User: The target is the DUF3347 domain-containing protein from Croceibacter atlanticus.

Target sequence: MKRNSYLVLALGLFLVMSCKNNSKDTDTPETVTVNTTAKEIHKAAPTTVEFSSDEVAIAYSGYNAIKTALVNTNFSEAKSKAETSLDTLRKTELKSGYIDALALLAVEDNIDGQREAFEAVTQEMTNLVEGNIATGKLYYQYCPMAFNNKGAYWLSNEEAIRNPYFGDKMLKCGLVERDIE

Starting minibinder: QQEAQRIYNFFQRQYRESETDEERQEFLERFEQYLKQQIKKTKDRKLRKFLKALLKFVRRLKRQ

Predicted starting complex, target first:
Amino acid sequence: MKRNSYLVLALGLFLVMSCKNNSKDTDTPETVTVNTTAKEIHKAAPTTVEFSSDEVAIAYSGYNAIKTALVNTNFSEAKSKAETSLDTLRKTELKSGYIDALALLAVEDNIDGQREAFEAVTQEMTNLVEGNIATGKLYYQYCPMAFNNKGAYWLSNEEAIRNPYFGDKMLKCGLVERDIE
Amino acid sequence: QQEAQRIYNFFQRQYRESETDEERQEFLERFEQYLKQQIKKTKDRKLRKFLKALLKFVRRLKRQ
Repeated sequence: MKRNSYLVLALGLFLVMSCKNNSKDTDTPETVTVNTTAKEIHKAAPTTVEFSSDEVAIAYSGYNAIKTALVNTNFSEAKSKAETSLDTLRKTELKSGYIDALALLAVEDNIDGQREAFEAVTQEMTNLVEGNIATGKLYYQYCPMAFNNKGAYWLSNEEAIRNPYFGDKMLKCGLVERDIE
Repeated sequence: QQEAQRIYNFFQRQYRESETDEERQEFLERFEQYLKQQIKKTKDRKLRKFLKALLKFVRRLKRQ
């Protein structure tokens, strides 16, 4: 009788301490606090635009993936997407300065070089899509403060501004300059 | 003038879109430098006067 009462009291005390330790252990696994919760992973919106040419559609799909990687300040993803797009386009009949501009981006070895090369990639993509949109529209977007206030453009199938030259530093820096339809 | 309106619309949009004090201060710091450059480059006396007024307002916002 006395030993059983002692056992119940001892178990009660251990359970209370276990609850405290469980609270601390619950705090331990939390990549939530180390997780980049202050840094959202921005995903490419589905392309709802239809192009008059399959090659232009393929090119834009790669462009949008590269842009999204730059929005996320992700060098490795931008490089991987550029290389994949380049390999795909070289198997098509597309003849365009876009392929040359894309090749220059693909060989860059850092995010700043990729962003600098992305200006020419955007200019060439703009040339490809003008007059080749069958349905929908693209947004020609601009940030006046990119590249030490020189300004820079990009294309998006979303009206919302997600700046590929600044990423999270100035994610919403920009305006829609015009529509392309 | 169209250029003054374009610059002011960009400022208003960016200031409104800043969600945190850190984003807002980062924008104001960069936009101050942008305004200084535009003031230096412009030959339009009316535009320069507008930009100087906007620069003064931006500096006031930075101190808040």

Advisor: All structures and binding changes here are computed predictions, not laboratory measurements.

User: What does Glu17Leu+Arg30Gln do to the binder?

Advisor: Predicted binding is reduced relative to the start. On helix 1, Leu17 still touches target Lys172 but cannot form glutamate's salt bridge. On helix 2, Arg30 lies against target Met145, Phe166 and Met170, whereas the shorter Gln30 reaches only Met170. The binder shifts, and its Tyr34 loses target Met145.

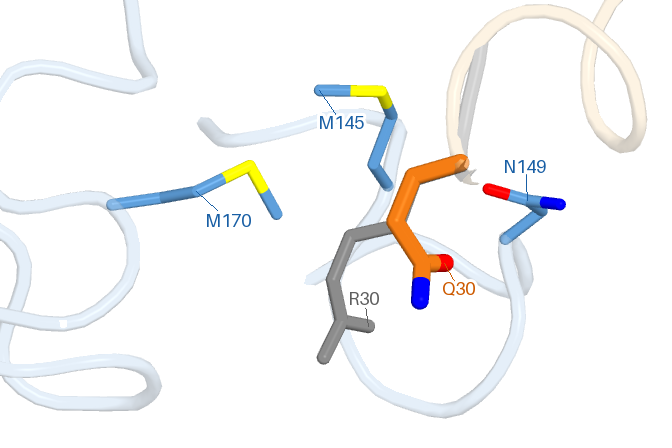
Arg30Gln near target Met145, Asn149 and Met170, with the old side chain gray, the new one orange and target residues blue. Throughout, dashed lines are the polar contacts of just the one model drawn; the text goes by what most predictions agree on, which may be fewer bonds.

User: How does Arg6Ala+Gln37Leu fare?

Advisor: It comes out far behind the start in the prediction. Originally, Arg6 on helix 1 has no stable partner, and Gln37 on helix 2 rests against target Asn149. The variant cannot be placed reliably, so contacts do not explain the loss.

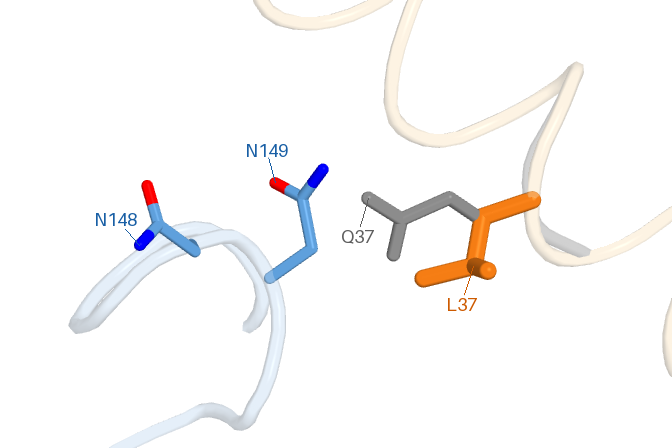
Gln37Leu overlaid on the earlier pose, beside target Asn148 and Asn149.

User: And Glu17Asp+Tyr34His?

Advisor: This pair underperforms the start in silico. Both side chains shrink, which might strain the salt bridge to target Lys172 or weaken the packing of Tyr34 against target Pro144, Met145 and Asn149. With no dependable pose, that remains an inference.

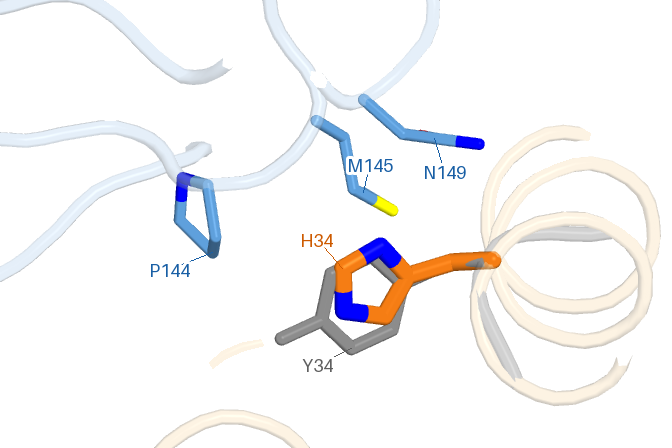
Tyr34His overlaid on the earlier pose, with target Pro144, Met145 and Asn149.

User: What about Arg30Phe+Tyr34Trp?

Advisor: The predicted effect is strongly negative, so the start remains the best design so far. The original residues sit a helical turn apart and both touch target Met145. Two bulky replacements may crowd each other, but the binder's placement is uncertain and neither mutation can be blamed alone.

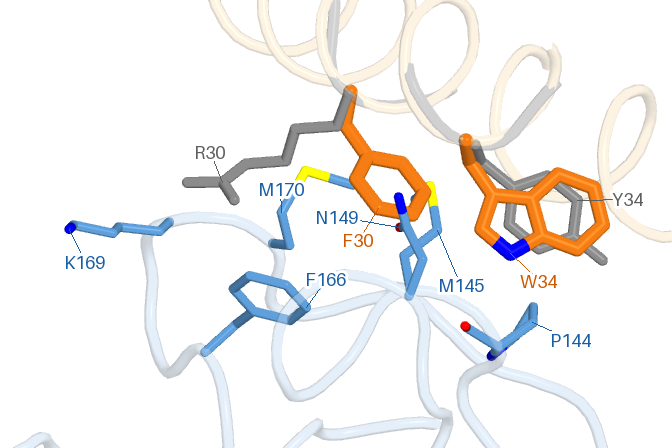
Arg30Phe+Tyr34Trp overlaid on the earlier pose, among target Pro144, Met145, Asn149, Phe166, Lys169 and Met170.

User: What happens with Gln37Leu by itself?

Advisor: The modelled interface deteriorates relative to the start. Leucine keeps the contact with target Asn149, though it lacks an amide to match that polar partner. Elsewhere, binder Glu17 loses its salt bridge and Arg30 leaves target Phe166. The drop is smaller than with Arg6Ala included, suggesting that removing Arg6 adds a cost.

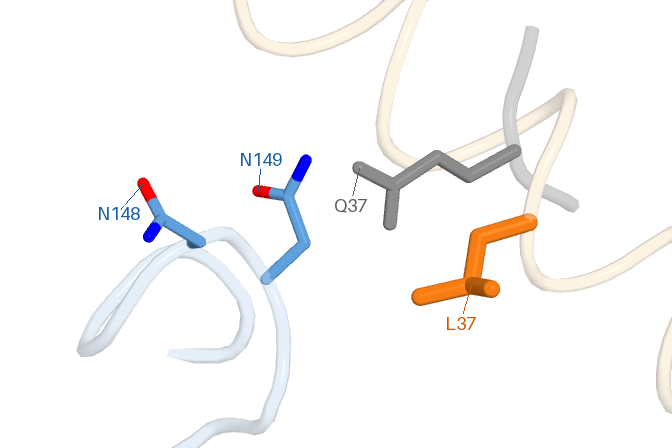
Gln37Leu beside target Asn148 and Asn149.

User: How does Arg13Lys compare?

Advisor: It outperforms the start in silico and becomes the best design so far. Arg13, on helix 1, hydrogen-bonds to the backbone of target Gly174. Lysine keeps that bond, adds one to the backbone of target Lys172, and lies against Gly174 and Leu175. Its slimmer tip may fit this stretch more easily.

As the binder moves, its Arg6 reaches target Tyr142 and Tyr153, and its Gln37 hydrogen-bonds to target Asn149. In exchange, binder Glu17 loses target Lys172, and binder Gln14 loses its bond to target Cys173.

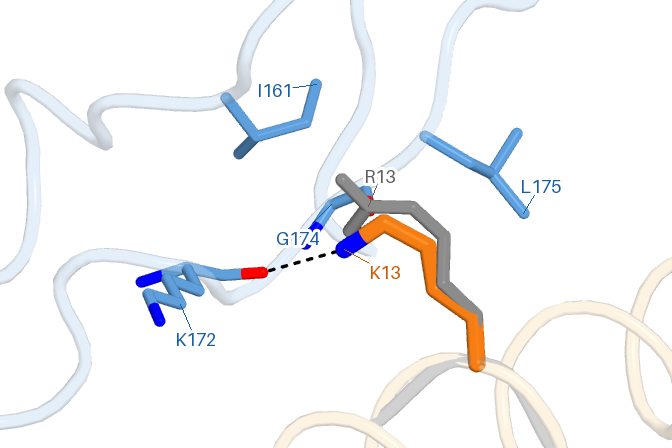
Arg13Lys with target Ile161, Lys172, Gly174 and Leu175.

User: With Lys13 in place, what does Gln14Val+Arg30Phe do?

Advisor: Predicted binding is improved, and both mutations carry forward. Val14, on helix 1, gives up glutamine's hydrogen bonds to the target backbone but still touches target Cys173. Phe30 extends arginine's contacts with target Met145 and Met170 to Phe166 and Lys169. A neutral ring plausibly suits this largely hydrophobic patch and avoids a positive charge near Lys169, though this step does not separate the two mutations.

In the shifted pose, binder Glu17 gains a backbone hydrogen bond to target Lys172, and binder Glu26 meets target Lys169. The binder's Arg6 contacts disappear, as does the bond from Lys13 to target Lys172.

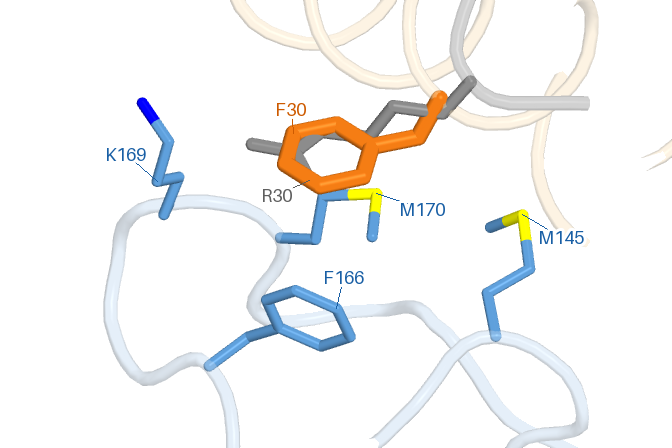
Arg30Phe with target Met145, Phe166, Lys169 and Met170.

User: What comes of adding Glu23Tyr+Gln33Lys?

Advisor: The prediction puts it behind the best design so far. On helix 2, Glu23 only grazes target Lys172, while Tyr23 bonds to that residue's backbone and touches target Met170. Position 33 stays at the fringe of target Asn149. The binder shifts, but the added contacts do not explain the decline.

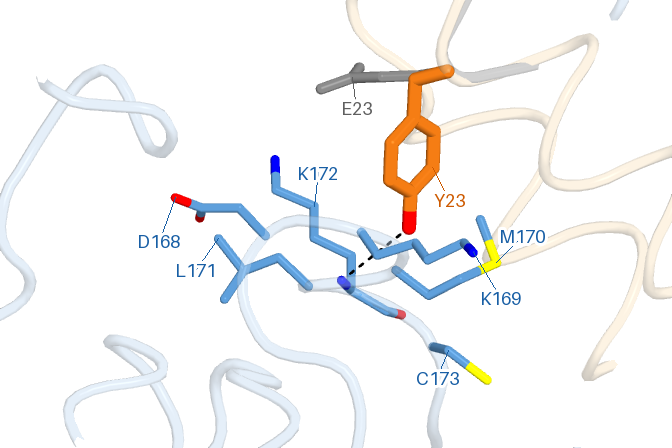
Glu23Tyr alongside the target stretch from Asp168 to Cys173.

User: And Phe27Tyr+Gln37His?

Advisor: The modelled interface deteriorates sharply. Both helix 2 positions keep their target partners, Met145 and Met170 for position 27 and Asn149 for 37, but the binder moves and its Phe30 loses target Met145. A hydroxyl may be unwelcome among the methionines, although histidine could also be responsible.

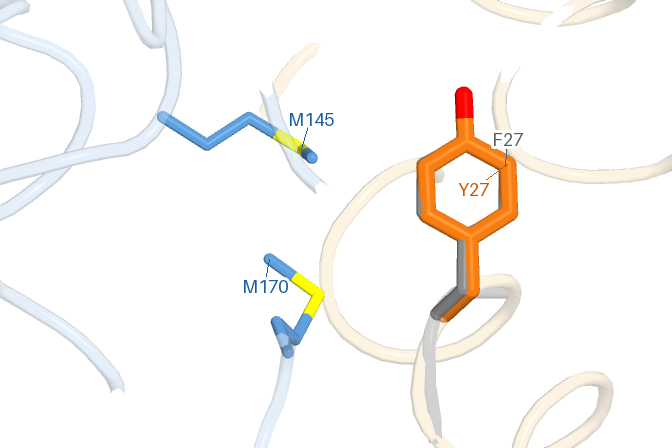
Phe27Tyr with target Met145 and Met170.

User: What is the effect of Glu23Arg+Gln37Trp?

Advisor: Predicted binding is greatly reduced. Arg23 reverses a charge near target Lys172, and Trp37 puts a large ring where glutamine meets target Asn149. Repulsion and crowding are plausible, but no reliable pose emerges to show either.

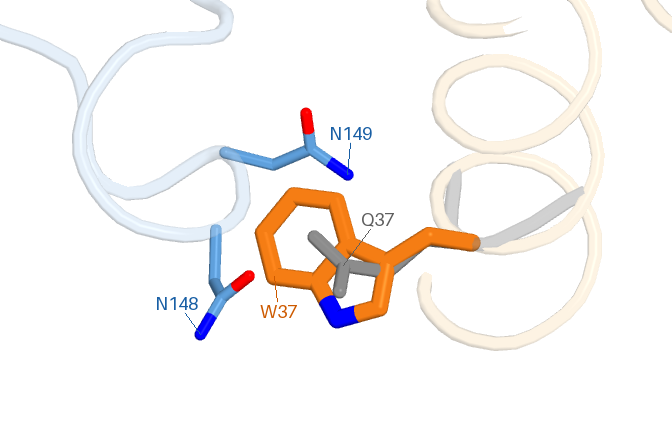
Gln37Trp overlaid on the earlier pose, beside target Asn148 and Asn149.

User: How about Phe10Met?

Advisor: It underperforms the best design so far in silico. Phe10, on helix 1, spans target Pro144, Met145, Cys173, Gly174 and Leu175, and methionine loses Met145 and Cys173. Binder Lys13 also loses its backbone bond, and Phe30 slips off target Met145. The broad, rigid ring probably bridges these target loops better than a flexible chain.

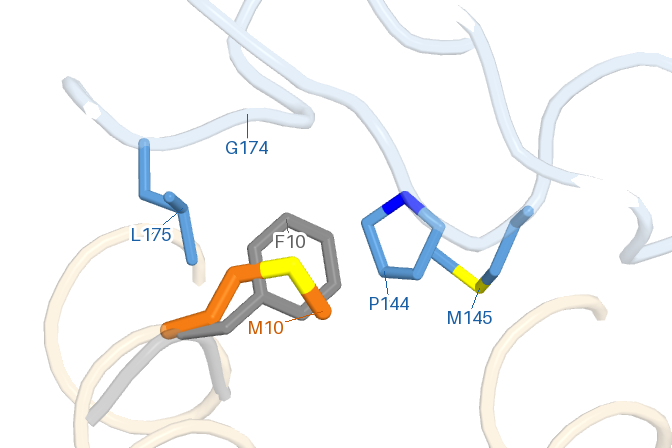
Phe10Met with target Pro144, Met145, Gly174 and Leu175.

User: What does Lys13Glu+Phe31Trp give?

Advisor: A large negative effect is predicted, with no trustworthy placement of the binder. Glutamate's side chain cannot donate lysine's hydrogen bond to the backbone of target Gly174. Tryptophan may also be too large where Phe31, on helix 2, meets target Met145.

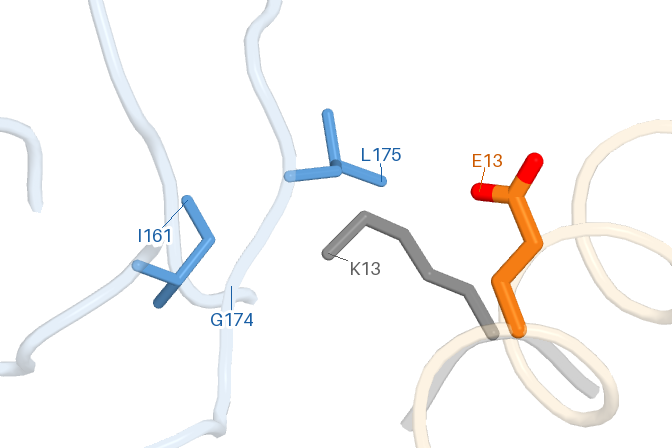
Lys13Glu overlaid on the earlier pose, with target Ile161, Gly174 and Leu175.

User: And Phe30Val+Tyr34Leu?

Advisor: This step falls far behind in the prediction. Val30 keeps the two target methionines but loses Phe166 and Lys169, while Leu34 keeps target Asn149 but loses Pro144 and Met145. The smaller side chains seem unable to cover the same surface as the rings.

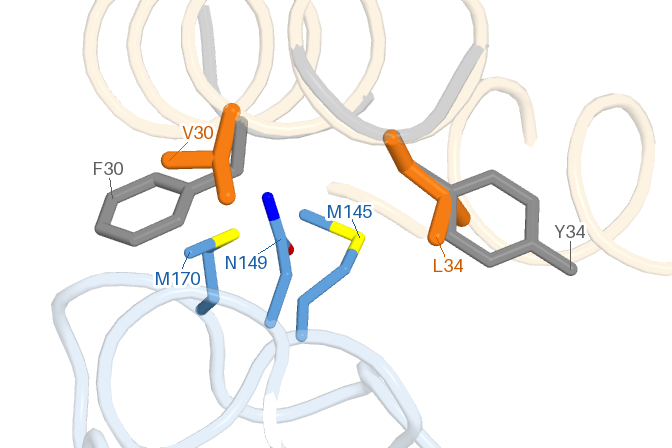
Phe30Val+Tyr34Leu with target Met145, Asn149 and Met170.

User: What about Phe30Ile alone?

Advisor: Predicted binding is much reduced, so Phe30 stays. Like valine, isoleucine touches target Met145 and Met170 but misses Phe166 and Lys169. A new hydrogen bond from binder Gln37 to target Asn149 does not compensate. This single mutation suggests that the site needs the ring's reach as well as its hydrophobicity.

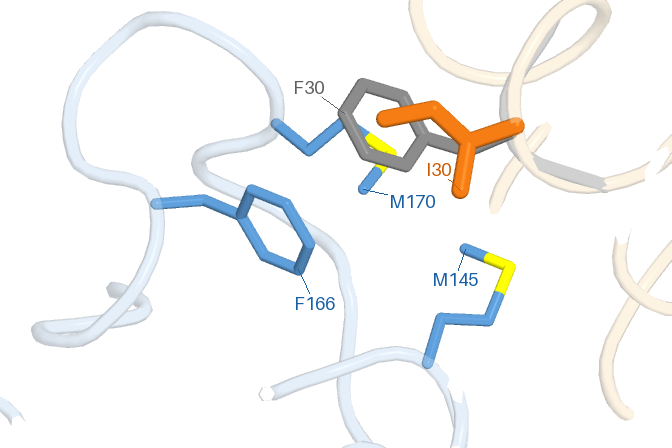
Phe30Ile with target Met145, Phe166 and Met170.

User: How does Glu17Asp+Ser18Thr fare?

Advisor: The modelled interface improves over the best design so far, and both mutations are kept. Asp17 retains the backbone hydrogen bond to target Lys172 and now also nestles against it. Position 18, in the binder's loop, only brushes that lysine before and after. The pose shifts, and binder Lys13 loses its bond to target Gly174. The shorter acid may fit more closely here, but it also appears in the unfavorable pair with Tyr34His, so its own contribution is unresolved.

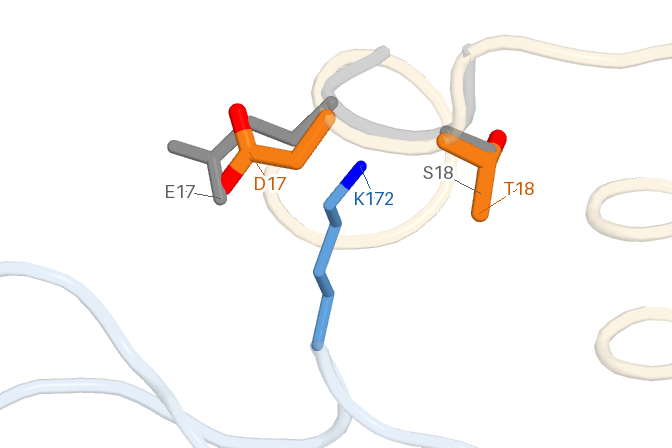
Glu17Asp+Ser18Thr beside target Lys172.

User: Which design is best overall?

Advisor: The one carrying Arg13Lys+Gln14Val+Glu17Asp+Ser18Thr+Arg30Phe comes out far ahead of the start in the prediction, with a confidently modelled interface.

Its sequence: QQEAQRIYNFFQKVYRDTETDEERQEFLEFFEQYLKQQIKKTKDRKLRKFLKALLKFVRRLKRQ

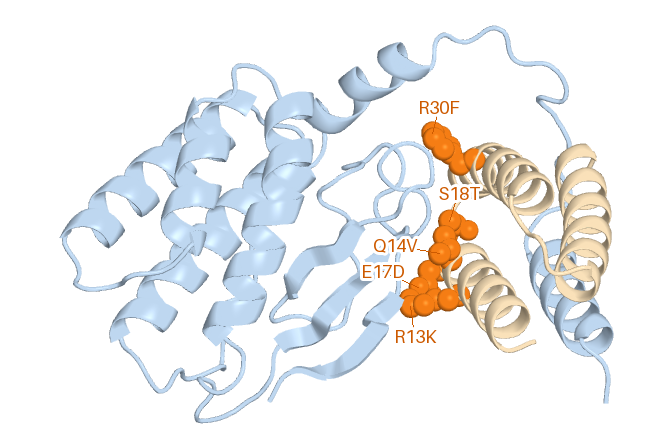
The final complex, with the target pale blue, the binder pale orange and side chains that differ from the start as orange spheres.

User: What does this target want from a binder?

Advisor: The predictions favor an aromatic cluster around target Met145, made of binder Phe10, Phe27, Phe30, Phe31 and Tyr34. The evidence is clearest for Phe10, which bridges to target Cys173, and Phe30, which reaches target Phe166 and Lys169. Support for the other rings comes from their contacts and from paired mutations.

Around that cluster, they favor lysine over arginine at binder position 13, although it has no steady contact in the final model, and glutamine at 37 beside target Asn149. Val14 is accommodated against target Cys173. Acidic binder residues surround target Lys172, with Asp17 lying against it and Glu19 and Glu23 forming salt bridges.

The predictions argue against swapping the rings at 10 or 30 for non-aromatic chains, and against leucine at 37. Less certainly, they disfavor removing Arg6, replacing Tyr34, enlarging residues 27, 31 or 37, and reversing the charge at 13 or 23.